Interviewer: The target is a bacterial arsenate reductase, with this sequence: MTEYLKNPLSRADFERFLTLLPNPAAELVRKDKRFKALELNEADYTTPETVVAVLLEHPELMQRPIIIRGERAVLARPGEMVEELLD

The starting nanobody, numbered sequentially along its chain, is: DVQLQESGGGLVQAGGSLRLSCAASGSTYPILAMGWWRQAPGKEREFVARILGNGITRLADSVKGRFTISIDSAENTLALQMNRLKPEDTAVYYCFAVFDRKYWGQGTQVTVSS

Folding the sequences together gives this model.
Amino acid sequence: MTEYLKNPLSRADFERFLTLLPNPAAELVRKDKRFKALELNEADYTTPETVVAVLLEHPELMQRPIIIRGERAVLARPGEMVEELLD
Amino acid sequence: DVQLQESGGGLVQAGGSLRLSCAASGSTYPILAMGWWRQAPGKEREFVARILGNGITRLADSVKGRFTISIDSAENTLALQMNRLKPEDTAVYYCFAVFDRKYWGQGTQVTVSS
């Protein structure tokens, strides 16, 4: 299992992201084709605990990129992410 | 170390019922989710049912109305009641549990004959 062990995100990692991000917890979960193919329901994943649960079950659903600078973090969007970190 | 022990698989005729169990032990973390996936030969693993730590349950559309998921959270023991089984339910059923990370059981074979 060498390949999957290189970058597995832990429960602690997701909890840290949720603590640092200003966004609601649900925004860390991508609701794309993969989410729909997994038959997941958005209404189930609105709290930190449930978001961590789904991201540990399906780490590919994590919203990216996340930029962390010290004790601040943002979910990157083109053209906006740098300004939030520079404030 | 976390151990998942599945039981309850076997051979059953179409229309019959089986009850799968999955006991989780060895975790120091509160449970975040438990559930079942299944895999038929030559197919990708497919979601069956999940229960979250807050009690929310979800079942795949293909098994709604036939399968029921429940958990004894004091013993971290998951059950899947499977009624009105069809040949297409034939698969290896894998328990999963989410504590500090995702864990998988070794699988239990369910075979539904026509």
């Amino acid at each position: 299992m060498t390949e999957y062990l290189k970058n597995p995100l832990s429960r602690a990692d997701f909890e840290r992201f949720l603590t640092l991000l200003p966004n609601p917890a649900a925004e860390l979960v991508r609701k794309d084709k993969r989410f729909k193919a997994l038959e997941l329901n958005e209404a189930d994943y609105t709290t930190p605990e449930t978001v961590v649960a789904v991201l540990l079950e399906h780490p590919e659903l994590m919203q990216r990129p996340i930029i962390i600078r010290g004790e601040r973090a943002v979910l990157a969007r083109p053209g906006e992410m740098v300004e939030e970190l520079l404030d | 170390d976390v151990q998942l022990q599945e039981s309850g698989g076997g051979l059953v005729q179409a229309g019959g019922s089986l009850r799968l169990s999955c006991a989780a032990s060895g975790s120091t973390y509160p449970i975040l989710a438990m559930g079942w996936w299944r895999q038929a030969p030559g197919k990708e693993r497919e979601f069956v049912a999940r229960i979250l730590g807050n009690g929310i349950t979800r079942l795949a559309d293909s098994v709604k109305g036939r399968f029921t998921i429940s958990i004894d959270s004091a013993e971290n023991t998951l059950a899947l009641q499977m009624n009105r089984l069809k040949p297409e339910d034939t698969a290896v059923y894998y328990c999963f549990a989410v504590f500090d990370r995702k864990y998988w059981g070794q699988g239990t074979q369910v075979t539904v004959s026509s």

Designer: All the structures and outcomes here are computed predictions, untested by experiment.

Interviewer: Could the binder mutations I56A in CDR2 and V98I in CDR3 together boost predicted binding?

Designer: No, they are predicted to reduce it. Binder I56 rests against target D44, and V98 against target L56. Alanine shortens one side chain while isoleucine enlarges the other, so lost packing or crowding could be responsible, but the mutant has no reliable pose to settle it.

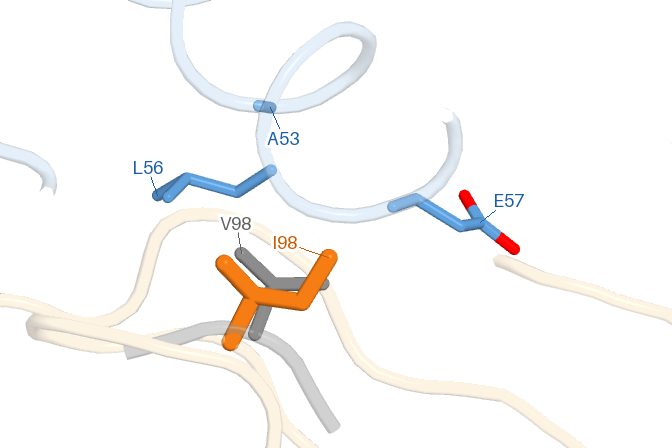
V98I near target A53, L56 and E57, with the old side chain gray, the new one orange and target residues blue. In every panel, a dashed line is a polar contact in that particular model; the text goes by what most predictions agree on, which may be fewer bonds.

Interviewer: Would you expect P30V in CDR1 with D100N in CDR3 to bind less well than the starting design?

Designer: Yes, much weaker binding is expected. Binder P30 and D100 both hydrogen-bond to target R11 through their backbones. Losing proline's rigidity or aspartate's negative charge might unsettle the loops around that arginine, though the new contacts are uncertain.

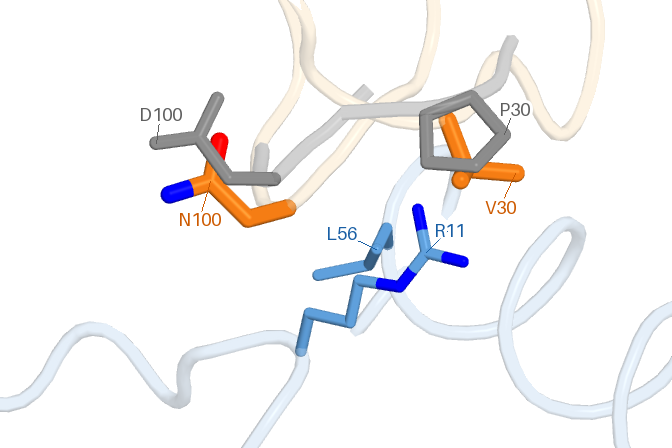
P30V and D100N laid onto the earlier pose, with target R11 and L56.

Interviewer: Is F99E, in CDR3, worth pursuing for binding?

Designer: No, it is predicted to bind far worse. Binder F99 also makes a backbone hydrogen bond to target R11. Glutamate might seem a natural partner for arginine, yet no convincing complex emerges. The phenyl ring may help hold the loop in shape.

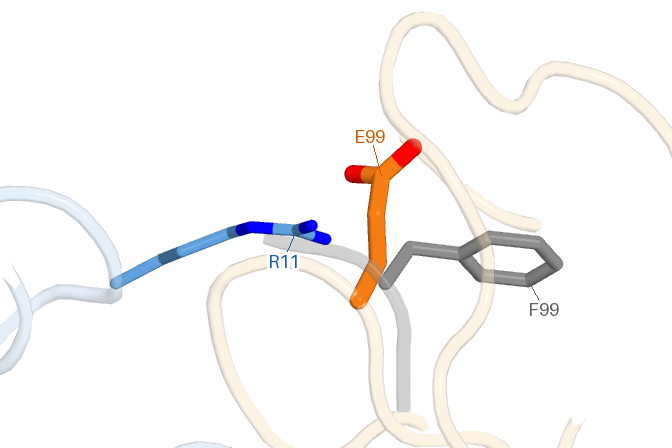
F99E laid onto the earlier pose, beside target R11.

Interviewer: Is L52I in CDR2, together with F99I, expected to make the nanobody bind more tightly?

Designer: No, far less tightly in the predictions. Binder L52 originally lies against target Y45, and the mutant cannot be placed with confidence. Both mutations keep a hydrophobic side chain but add a branch next to the backbone, so shape may matter. Neither can be blamed alone.

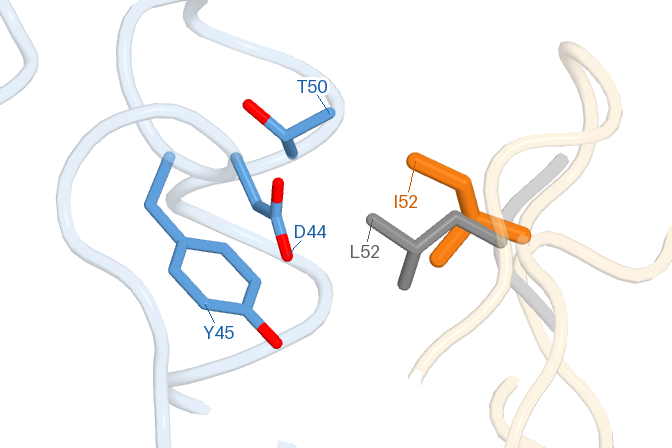
L52I overlaid on the earlier pose, with target D44, Y45 and T50.

Interviewer: Is modelled binding enhanced by R101K, in CDR3?

Designer: No, predicted binding is diminished. Binder R101 only grazes target L56, and lysine keeps the positive charge, yet the mutant's position becomes uncertain. The contacts don't explain this loss.

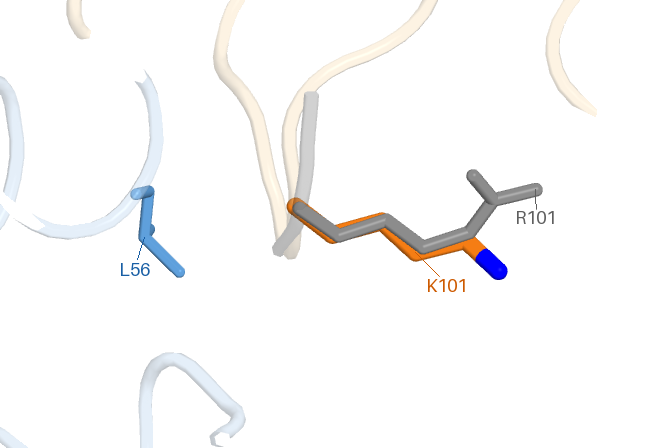
R101K overlaid on the earlier pose, beside target L56.

Interviewer: Could D100R strengthen the binder's predicted hold?

Designer: No, it is expected to weaken it greatly. Binder D100 pairs backbone to backbone with target R11, and no dependable pose remains after the change. Reversing the charge puts one arginine near another, which may cause repulsion or distort the loop.

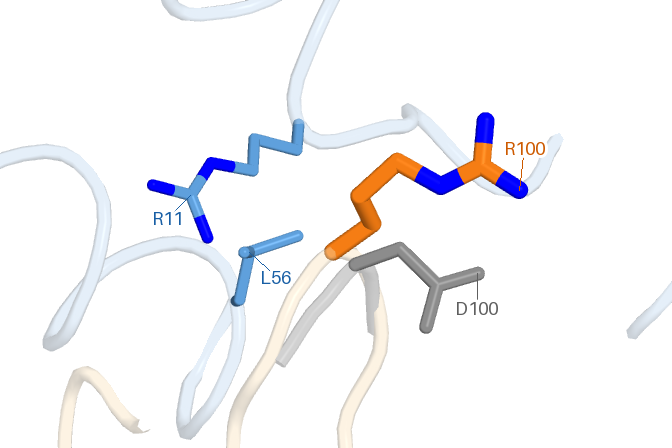
D100R laid onto the earlier pose, with target R11 and L56.

Interviewer: Is weaker binding predicted for R50K, in CDR2?

Designer: Yes, far weaker binding is predicted. Binder R50 lies against target E57 and forms a salt bridge with it. The lysine mutant has no clear placement, which suggests that charge alone cannot replace arginine's reach and broad hydrogen-bonding group.

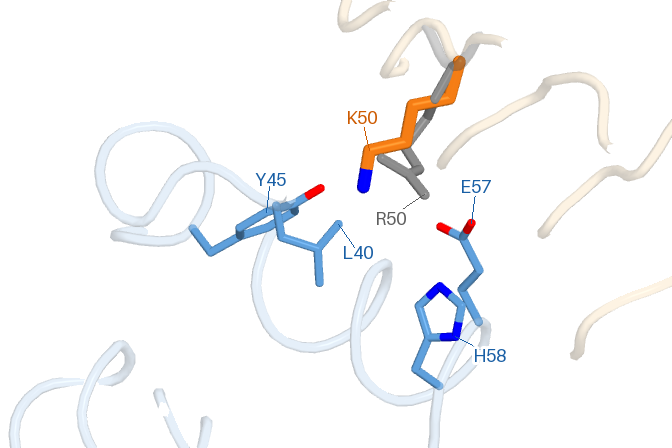
R50K laid onto the earlier pose, with target L40, Y45, E57 and H58.

Interviewer: Is R58F, also in CDR2, worth pursuing?

Designer: No, its modelled binding is far worse. Binder R58 makes a salt bridge with target D44. Where the phenylalanine would sit is unresolved, but it cannot pair with a carboxylate, and that plausibly accounts for the loss.

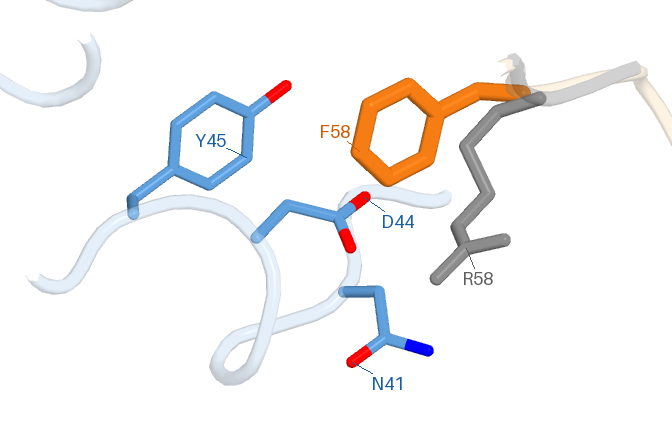
R58F overlaid on the earlier pose, with target N41, D44 and Y45.

Interviewer: Is the R101T mutant expected to bind more tightly than the starting design?

Designer: No, it is predicted to bind much less tightly. As with lysine, no trustworthy pose appears, and the faint contact with target L56 explains little. Binder R101 may support the shape of CDR3, with long, charged lysine a closer substitute than threonine.

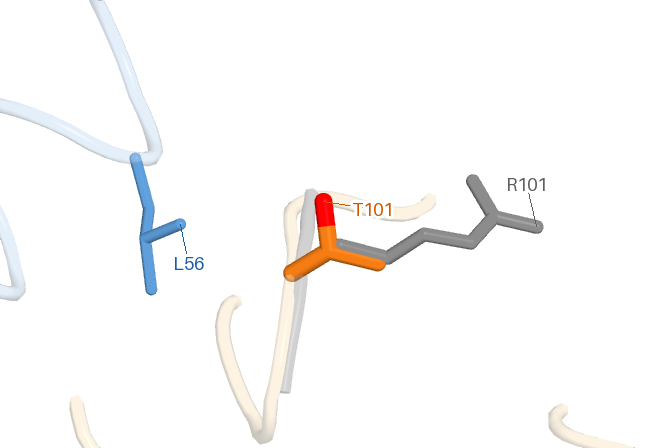
R101T overlaid on the earlier pose, beside target L56.

Interviewer: Is predicted binding enhanced by L32M, in CDR1?

Designer: No, computed binding falls sharply. Binder L32 nestles against target R11 and A53, both in helices. Methionine is also hydrophobic, but longer and more flexible. Its contacts are uncertain, so I can only infer that leucine's compact branch fits better.

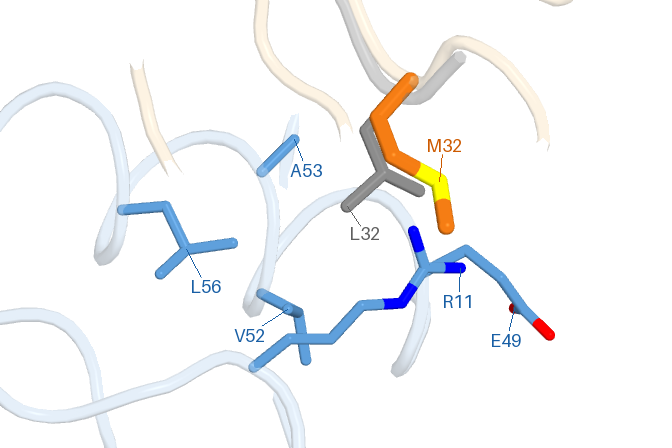
L32M laid onto the earlier pose, with target R11, E49, V52, A53 and L56.

Interviewer: Could L32D combined with R50M boost modelled binding?

Designer: No, a large drop is predicted. Aspartate puts a charge where binder L32 meets target A53, and methionine cannot make the salt bridge to target E57. Either could explain why the mutant finds no settled position. The starting design is still the best design so far.

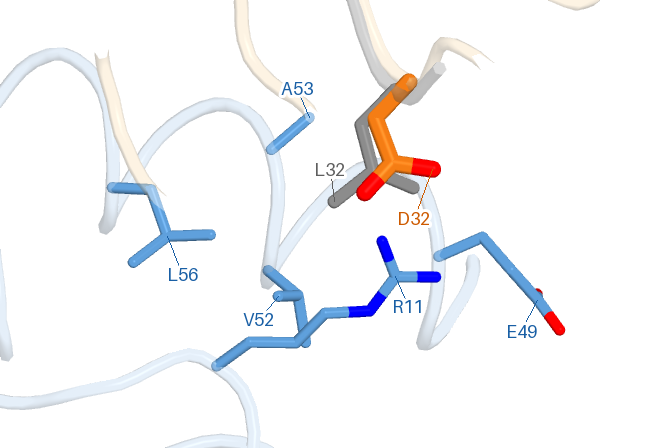
L32D laid onto the earlier pose, with target R11, E49, V52, A53 and L56.

Interviewer: Would you expect L52F, with F96S in CDR3, to bind less well?

Designer: No, better binding is expected, and both mutations carry forward. Where binder L52 met only target Y45, F52 spreads across D44, Y45, T50 and A53. Binder F96 lay against target E57, whereas S96 has no lasting contact.

The neighbours adjust too. Binder R50 gives up its packing and salt bridge with target E57 and hydrogen-bonds to Y45, while framework W37 loses target H58. Binder L32 gains target E49, and V98 gains target A53. The broad ring at 52 is an appealing explanation, but the smaller residue at 96 may also let the binder resettle.

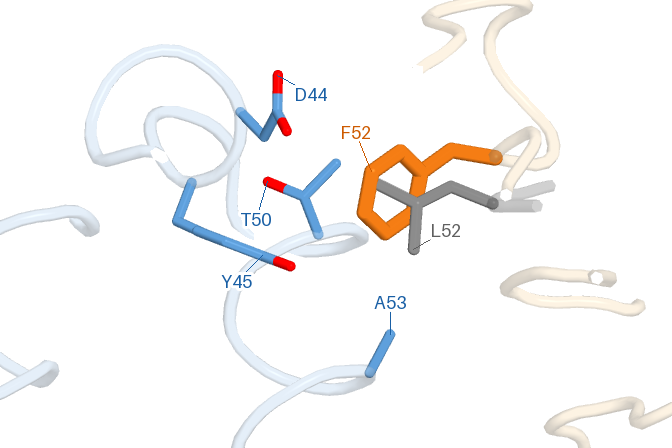
L52F with target D44, Y45, T50 and A53.

Interviewer: On that design, is R58H with K102Y in CDR3 worth pursuing?

Designer: No, it is predicted to bind far worse. In the best design so far, binder R58 lies against target N41 and D44 and forms a salt bridge with D44, while K102 packs and pairs with target E57. The mutant's pose is unreliable, but tyrosine is neutral and histidine mostly so, which probably costs both bridges.

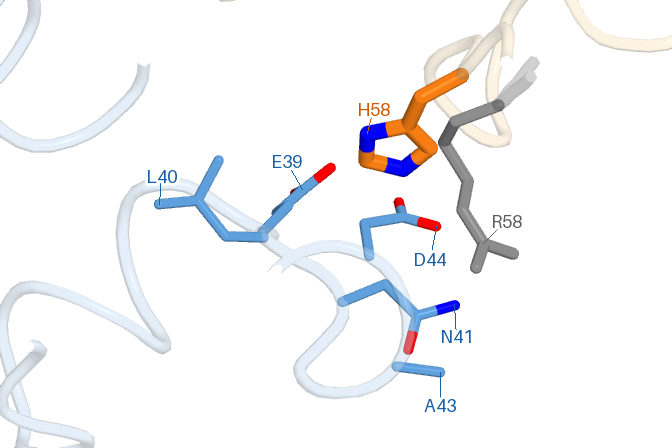
R58H with target E39, L40, N41, A43 and D44.

Interviewer: Is a mutant with Y29H and A33M, both in CDR1, expected to bind more tightly than the best design so far?

Designer: Yes, more tightly by prediction, so both are kept. Binder H29 leans on target R11 as the tyrosine did. Binder A33 just brushed target A53, and M33 brushes both A53 and E57, while V98 loses its packing with A53. These small shifts don't clearly explain the gain or show which mutation supplies it.

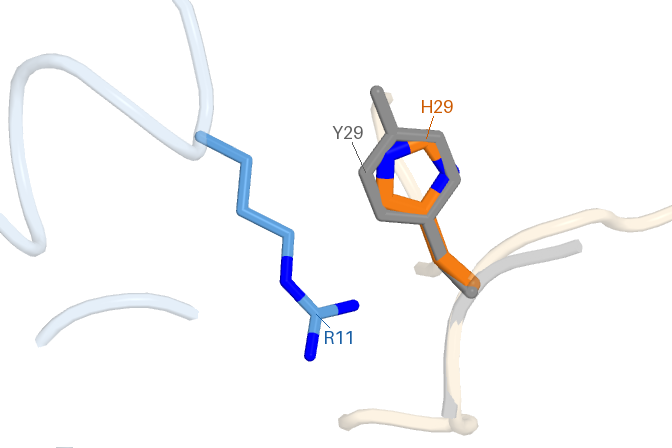
Y29H beside target R11.

Interviewer: Is predicted binding enhanced by R50Q?

Designer: No, modelled binding is greatly diminished. By now binder R50 only skims target L40 and Y45, yet neutral glutamine leaves the complex poorly defined. Direct contacts don't account for that. Arginine may support neighbouring binder residues while complementing this acidic surface from a distance.

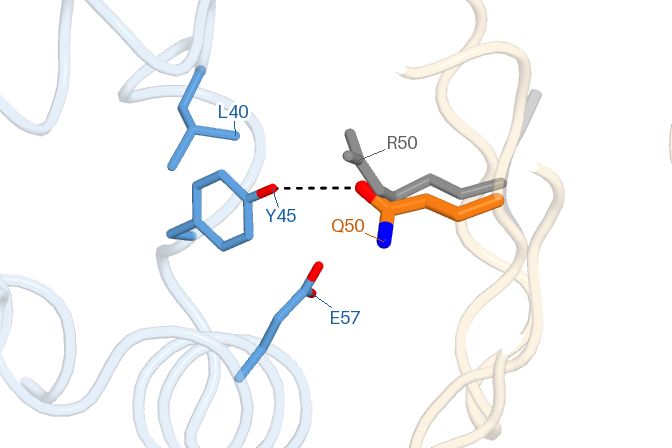
R50Q with target L40, Y45 and E57.

Interviewer: Could I56L, in the binder's CDR2, boost computed binding?

Designer: Yes, it is predicted to, and it carries forward. Binder I56 has only a glancing contact with target D44 at this stage, whereas leucine packs against it. Moving the branch one carbon outward probably brings the same bulk closer to the target.

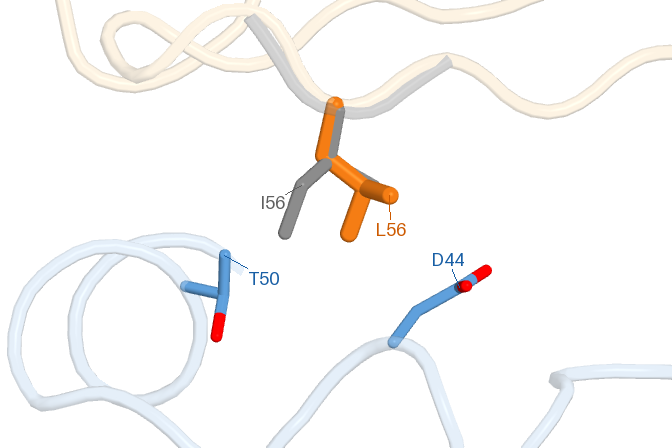
Binder I56L with target D44 and T50.

Interviewer: Is weaker binding expected from R50S together with F52Y?

Designer: Yes, far weaker binding is predicted. Binder S50 makes no steady contact, where arginine skimmed target L40 and Y45. Binder Y52 keeps the packing with target Y45 and A53 and adds a hydrogen bond to Y45, but loses T50.

Elsewhere, binder R58 loses target N41 and the D44 salt bridge, instead resting on L40 and hydrogen-bonding to the L38 backbone. Binder M33 now presses against target E57. The new contacts apparently don't repay the losses, but since every other replacement of R50 also fares badly, the tyrosine may not be at fault.

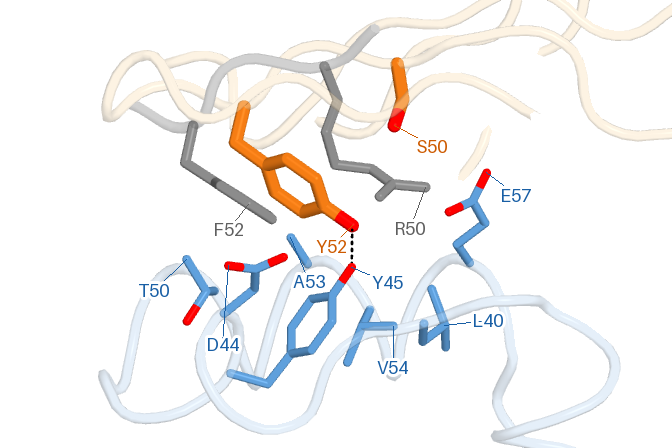
F52Y and R50S with target L40, D44, Y45, T50, A53, V54 and E57.

Interviewer: Which design is best overall?

Designer: The one carrying Y29H, A33M, L52F, I56L and F96S. It is predicted to bind far better than the start, with moderate confidence in its interface. Its sequence is: DVQLQESGGGLVQAGGSLRLSCAASGSTHPILMMGWWRQAPGKEREFVARIFGNGLTRLADSVKGRFTISIDSAENTLALQMNRLKPEDTAVYYCSAVFDRKYWGQGTQVTVSS

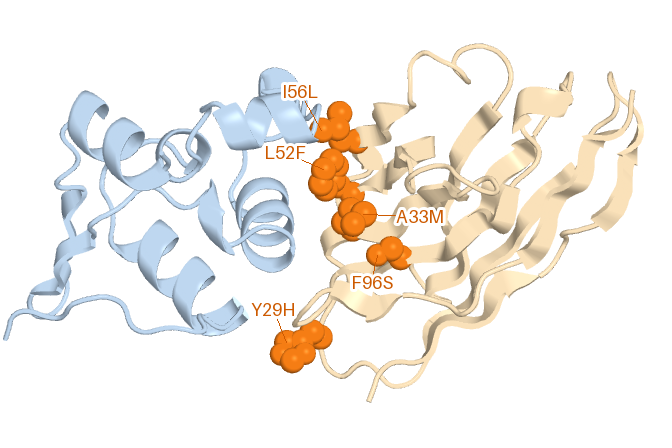
The final complex, with the target pale blue, the binder pale orange and side chains that differ from the start as orange spheres.

Interviewer: What does this target want from a binder?

Designer: The predictions favor well-fitted hydrophobic packing flanked by positive charges. In the middle, they favor phenylalanine at binder 52 over target Y45, T50 and A53, and leucine at 32 against target R11, E49, V52 and A53. Binder L56 rests on target D44, and V98 on target L56. On the flanks, binder R58 and K102 form salt bridges with target D44 and E57 respectively. Target R11 is held by the ring of binder H29 and the backbones of P30 and F99. Binder M33 and S96 belong to favored pairs, though their separate worth is unknown.

The predictions disfavor removing those salt bridges, or changing binder P30, F99 and D100 around target R11. They also favor keeping binder R50 and R101, however little these touch the target. Even mild swaps such as L32M, R50K and R101K are predicted to cost binding, so side-chain shape appears to matter here as well as charge and hydrophobicity.